Client: How does a nanobody grip a surface crowded with charged and polar side chains, which water already solvates well? My target is an iron-only hydrogenase system regulator from Bacteroidota, possibly one domain of it.

Target: MDQLVILGLMVKEKEKHAARLQRIFTKYGCSIKTRLGLNELDIPEAGEAGLIILELMGDIEECGRLENELHSIDGITVRKMTF

Starting nanobody: QVQLQESGGGLVQPGGSLRLSCAASGSIASAYLLGWYRQPPGKQREWVATISSTGSPNYADSVKGRFAISRDNAKNTVYLQMNDLKPEDTAVYYCNANFNDDNSWGQGTQVTVSS

Consultant: It has to replace the water it displaces with suitable partners. All structures and binding effects here are computed, and only experiments could confirm them. Numbering is sequential along each chain, rather than by an antibody scheme. The nanobody's loops and framework meet the target's helix from Ile60 to Ser72, and CDR3 also reaches a target strand at Lys80.

Client: What about Y32I/N58E/N100I? In CDR1, Tyr32 rests against target Ile60 and Gly64 and hydrogen-bonds to Lys80. In CDR2, Asn58 grazes target Glu61 and Arg65. In CDR3, Asn100 makes backbone hydrogen bonds with target Lys80 and Thr82.

Consultant: This design comes out ahead in the prediction and becomes the baseline. Both isoleucines meet target Ile60, plausibly forming a hydrophobic patch, while Glu58 only brushes target Arg65. The hydrogen bond to target Glu61 passes from binder Ser52 to Ser53, and binder Trp47 and Thr50 lose their packing against Arg65. No single change can take the credit.

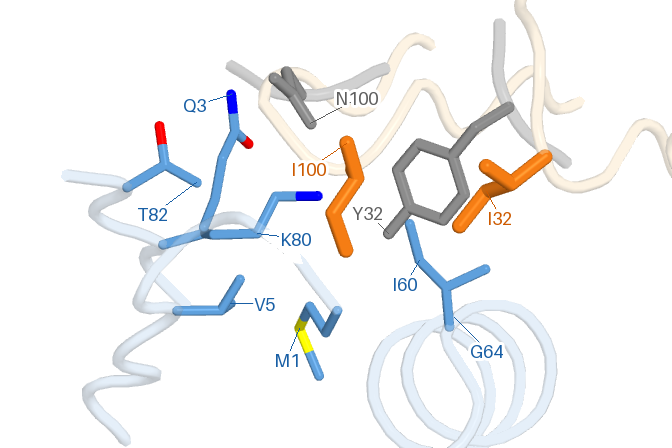
Y32I and N100I near target Ile60 and Lys80, with old side chains gray, new ones orange and target residues blue. Each close-up shows one of several predicted models, with close polar atoms joined by dashes; a bond that most other predictions lack is treated as absent in the text.

Client: And N96S/N103K, in CDR3? Asn96 hydrogen-bonds to target Asn68, and Asn103 to target Glu67 and Asn68.

Consultant: Predicted binding is greatly reduced, so the baseline stays. No reliable pose emerges. Serine may be too short and lysine too long to preserve those bonds.

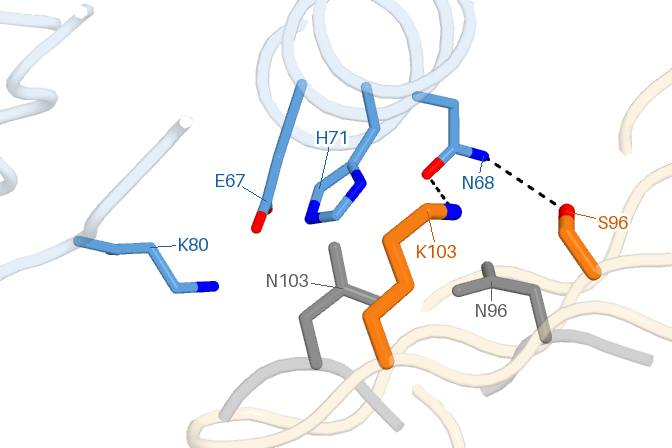
N96S/N103K near target Glu67, Asn68 and His71.

Client: What if N103Q alone alters that partner of target Glu67 and Asn68?

Consultant: It is predicted to bind far more weakly and is dropped. Its placement is uncertain, but glutamine keeps the amide and adds only a methylene, suggesting that reach and geometry matter here.

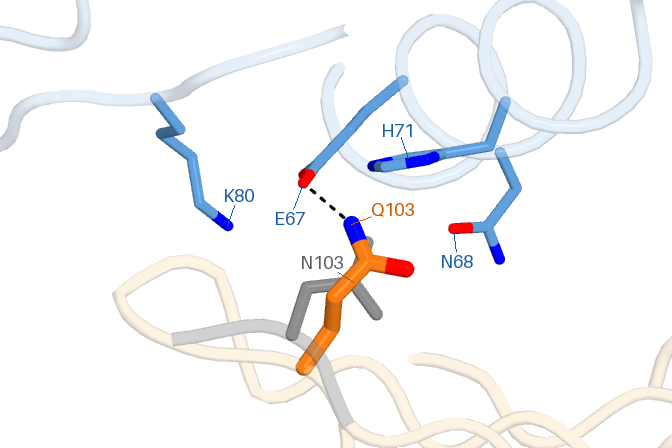
N103Q beside target Glu67 and Asn68.

Client: How about S52Y/S53T/N103G? Ser52 skims target Glu61, Ser53 hydrogen-bonds to it, and Asn103 bonds to the target helix.

Consultant: That comes out behind in the prediction and is set aside. Tyr52 lies against target Glu61 and Arg65, hydrogen-bonding to the latter, but Thr53 loses its bond and Gly103 has no lasting contact. The losses probably outweigh the gain.

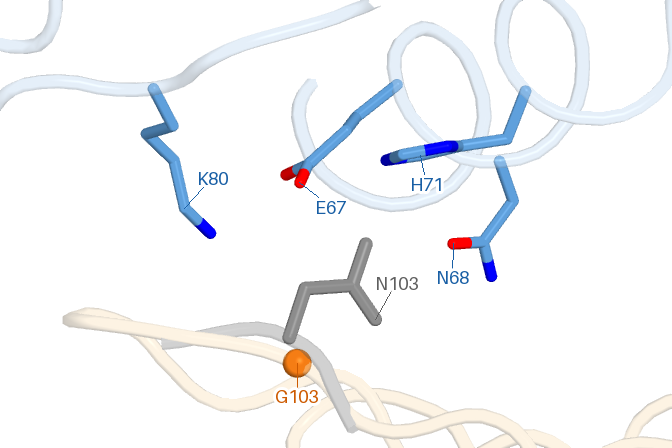
N103G with target Glu67, Asn68 and His71.

Client: Consider S52R/N98E/N103K. Ser52 sits by target Glu61. Both CDR3 asparagines hydrogen-bond to target Glu67 and Asn68, and Asn98 also to target Lys80.

Consultant: It is expected to hurt badly and is not kept. There is no trustworthy pose, though a carboxylate at binder position 98 might repel target Glu67.

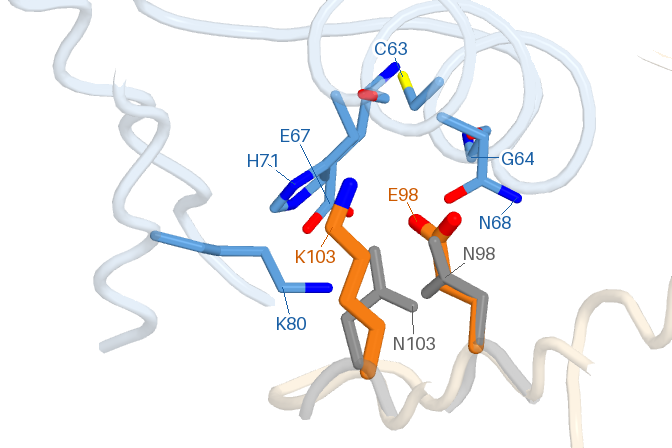
N98E and N103K laid onto the baseline pose near target Glu67, Asn68 and Lys80.

Client: And just S52D, where serine hardly reaches target Glu61?

Consultant: The change is predicted to be very harmful, so serine stays. The complex cannot be modelled confidently; repulsion between aspartate and target Glu61 is a likely cause.

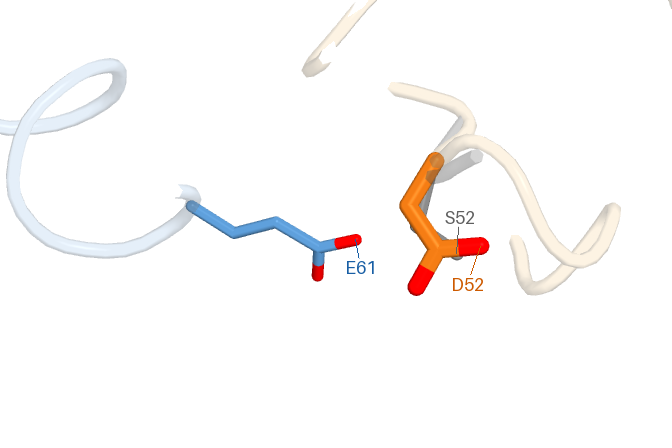
S52D laid onto the baseline pose beside target Glu61.

Client: What does N103L do, replacing an amide bonded to target Glu67 and Asn68?

Consultant: Predicted binding is reduced, and the baseline holds. Leucine leans on target Glu67 and His71 without those hydrogen bonds, and binder Asn98 loses its bond to target Lys80. Packing may partly compensate, which could explain why leucine fares less badly than glutamine.

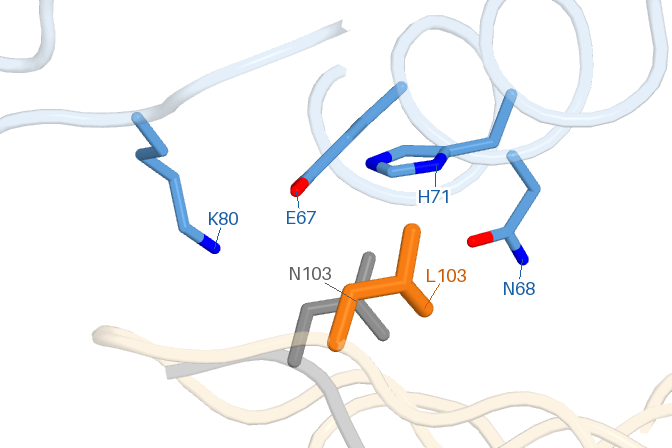
N103L among target Glu67, Asn68 and His71.

Client: Take S52R/N98R/D101P. Ser52 grazes target Glu61, Asn98 bridges the target's helix and strand, and Asp101 in CDR3 brushes target Lys80 and Thr82.

Consultant: This falls far behind in the prediction and is discarded. With no dependable pose, I can only suggest that arginine breaks the bridge or proline distorts the loop.

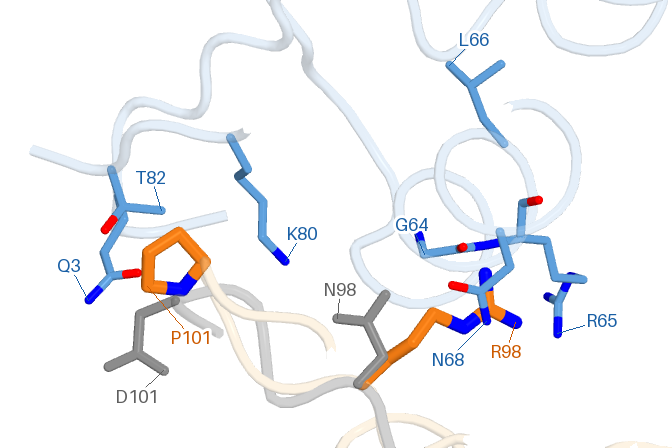
N98R and D101P laid onto the baseline pose near target Asn68, Lys80 and Thr82.

Client: And S53T/I100V/N103A? Ser53 bonds to target Glu61, Ile100 contacts target Ile60 and Lys80, and Asn103 bonds to target Glu67 and Asn68.

Consultant: It is predicted to bind more weakly, so nothing carries forward. The pose is unresolved, although removing the Asn103 amide is a reasonable suspect.

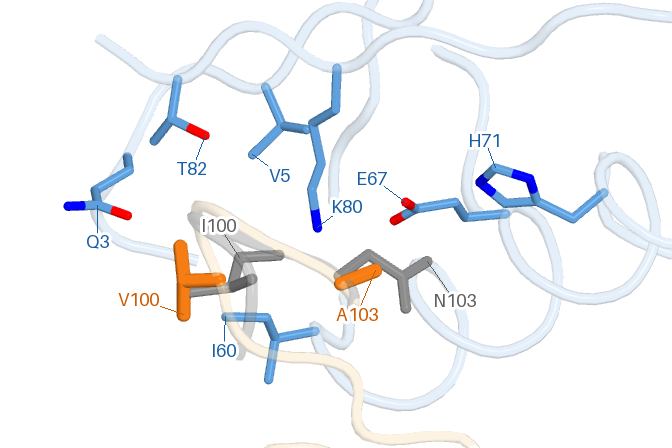
I100V and N103A near target Ile60, Glu67 and Lys80.

Client: What about L33D/N98M/D101E? Leu33 in CDR1 covers target Glu61, Gly64 and Arg65, Asn98 makes its bridge, and Asp101 skims the target strand.

Consultant: Predicted binding is sharply reduced, and the baseline stands. No convincing pose appears. Aspartate would put negative charge near target Glu61, and methionine cannot reproduce the amide's hydrogen bonds; either might contribute.

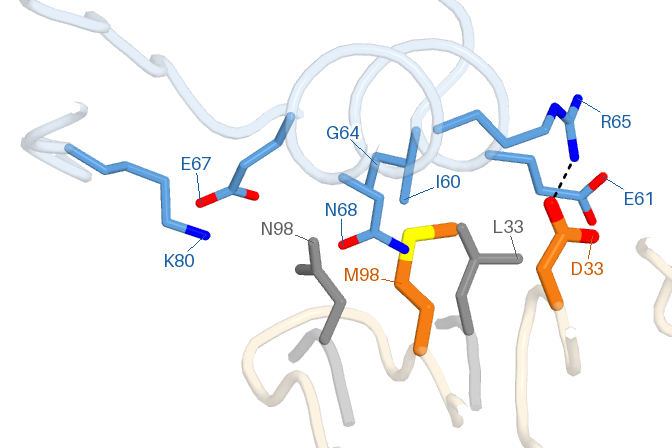
L33D and N98M near target Glu61, Gly64, Arg65 and Asn68.

Client: How does I100Y fare? The isoleucine touches target Ile60 and has a backbone bond with target Lys80.

Consultant: Predicted binding is essentially unchanged, so isoleucine stays. Tyrosine keeps those contacts, spreads over target Gln3, Val5 and Thr82, and hydrogen-bonds to Gln3. There seems to be room, but the contacts do not explain why nothing is gained.

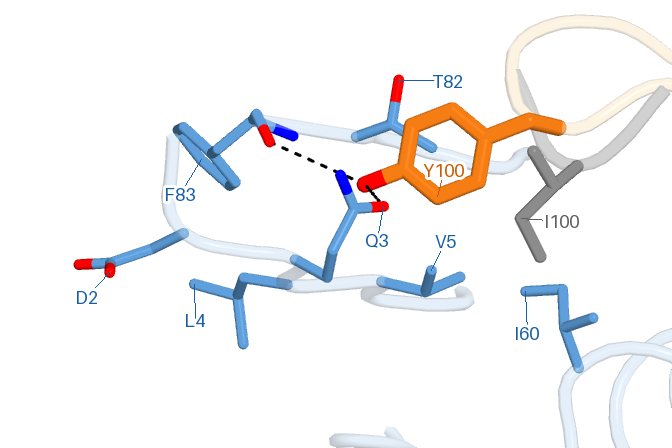
I100Y with target Gln3, Val5, Ile60 and Thr82.

Client: And N96L/N98R/I100V? Asn96 bonds to target Asn68, Asn98 to target Glu67, Asn68 and Lys80, and Ile100 rests on target Ile60.

Consultant: The set is expected to hurt severely and is left out. The model gives no firm placement; stripping amide partners from target Asn68 may be responsible.

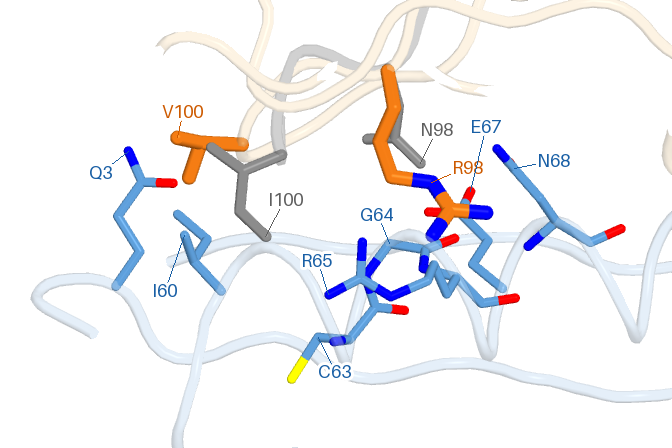
N98R and I100V laid onto the baseline pose near target Ile60, Glu67 and Asn68.

Client: What of S52A/T54S in CDR2? Ser52 just reaches target Glu61, while Thr54 has no persistent contact.

Consultant: Predicted binding is improved, making this the baseline. Ala52 settles against target Glu61, and Ser54 lightly touches it. Trimming both side chains may let the loop fit more closely, though their effects cannot be separated.

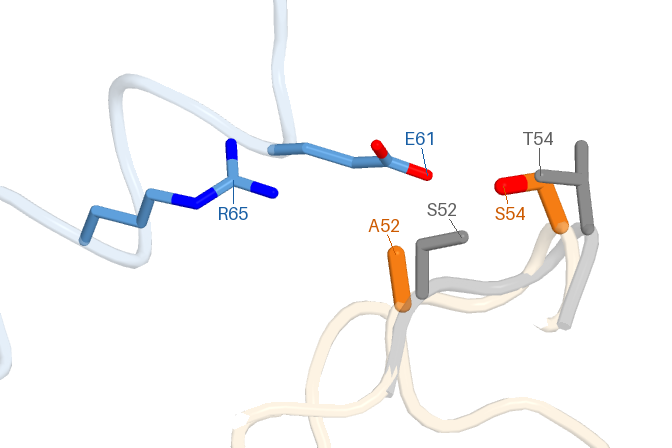
S52A/T54S beside target Glu61 and Arg65.

Client: Then S53N/I100G? Ser53 hydrogen-bonds to target Glu61, and Ile100 now lies against target Gln3 and Ile60.

Consultant: It comes out far behind in the prediction and is not adopted. The pose is unreliable. Glycine may sacrifice packing and loosen CDR3, but asparagine could also fit poorly.

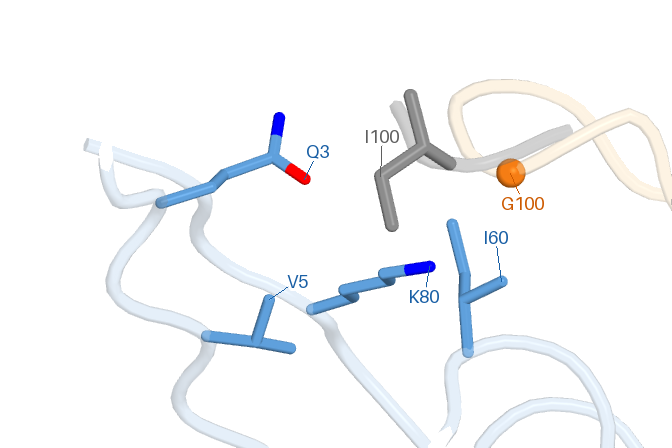
I100G near target Gln3, Val5 and Ile60.

Client: And A52P, where alanine sits against target Glu61?

Consultant: This is predicted to bind more tightly and becomes the baseline. Proline itself only grazes target Glu61 and Arg65, but binder Ser53 gains a backbone hydrogen bond to Glu61, and binder Ser54 bonds to it too. Proline probably shapes the loop so that its neighbours face the carboxylate.

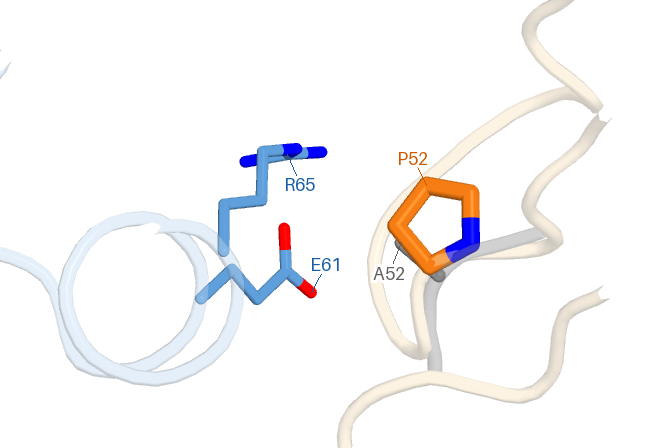
A52P beside target Glu61 and Arg65.

Client: How about L33M/P52G/N103D? Leu33 covers target Glu61, Gly64 and Arg65, Pro52 brushes the same stretch, and Asn103 bonds to target Glu67 and Asn68.

Consultant: Together they are predicted to be very harmful, so the baseline remains. No credible pose results. Aspartate may repel target Glu67, and glycine may relax CDR2.

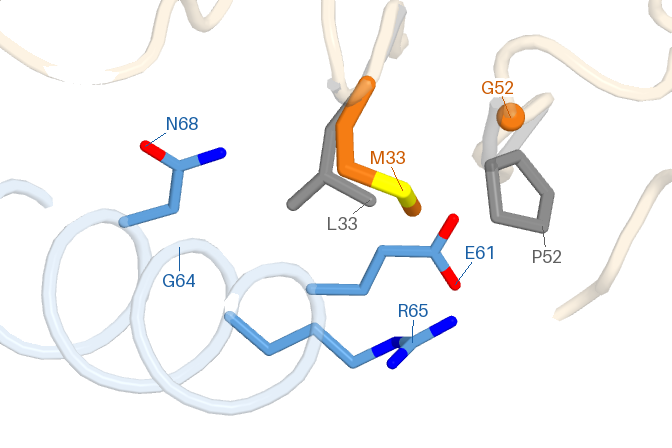
L33M and P52G laid onto the baseline pose near target Glu61, Gly64 and Arg65.

Client: And S30N/S53G/D102G? Ser30 in CDR1 has no stable contact, Ser53 bonds to target Glu61 through side chain and backbone, and Asp102 in CDR3 skims target Lys80.

Consultant: The combination is expected to help and becomes the baseline. Asn30 still lacks a steady partner, Gly53 keeps the backbone bond, and Gly102 gains one with target Lys80. Binder Ile100 adds a backbone bond with target Thr82, and binder Asn103 a hydrogen bond with target His71. The glycines may let the loops sit closer, but no change is isolated.

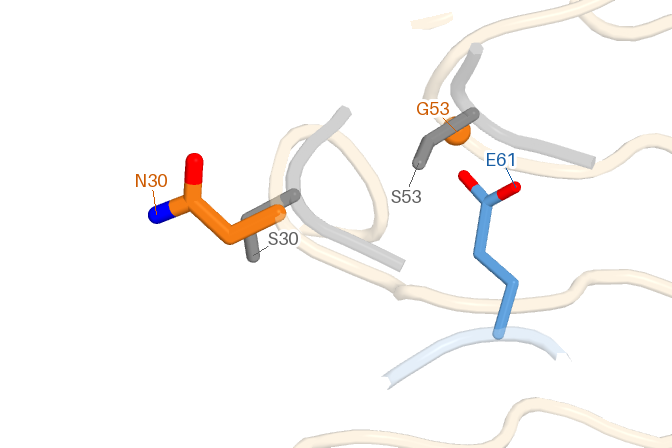
S53G and S30N with target Glu61.

Client: Which design is best overall?

Consultant: That one, which comes out far ahead of the start in the prediction and has a confidently modelled interface. It carries S30N/Y32I/S52P/S53G/T54S/N58E/N100I/D102G.

Its sequence: QVQLQESGGGLVQPGGSLRLSCAASGSIANAILLGWYRQPPGKQREWVATIPGSGSPEYADSVKGRFAISRDNAKNTVYLQMNDLKPEDTAVYYCNANFIDGNSWGQGTQVTVSS

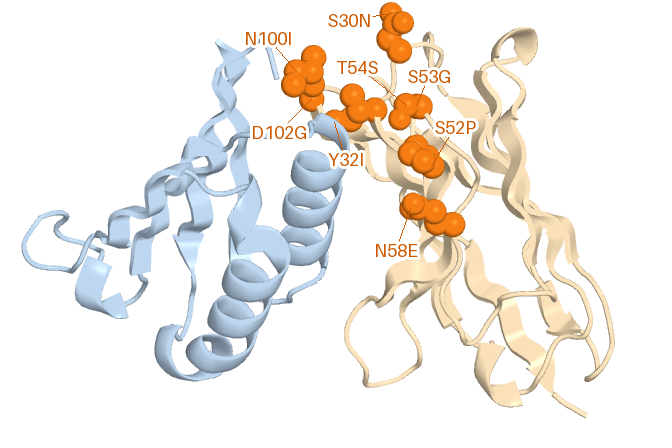
The whole final complex, with the target pale blue, the binder pale orange and side chains that differ from the start as orange spheres.

Client: So what does this target want from a binder?

Consultant: The predictions favor short, neutral amides at binder positions 96, 98 and 103, facing target Asn68 and its neighbours Glu67 and Lys80. The evidence is firmest for Asn103, the only one changed alone. Around them, they favor hydrophobic binder residues at 32 and 33 and a substantial side chain at 100, either isoleucine or tyrosine. Framework Tyr37 and Trp105 also contact target Asn68, but are never varied.

In CDR2 they favor Pro52 followed by small residues that hydrogen-bond to target Glu61, with binder Glu58 forming a salt bridge to target Arg65. Backbone hydrogen bonds tie CDR3 to the target strand. They disfavor aspartate at binder position 52 and every design that replaces one of the central asparagines, even with glutamine at 103.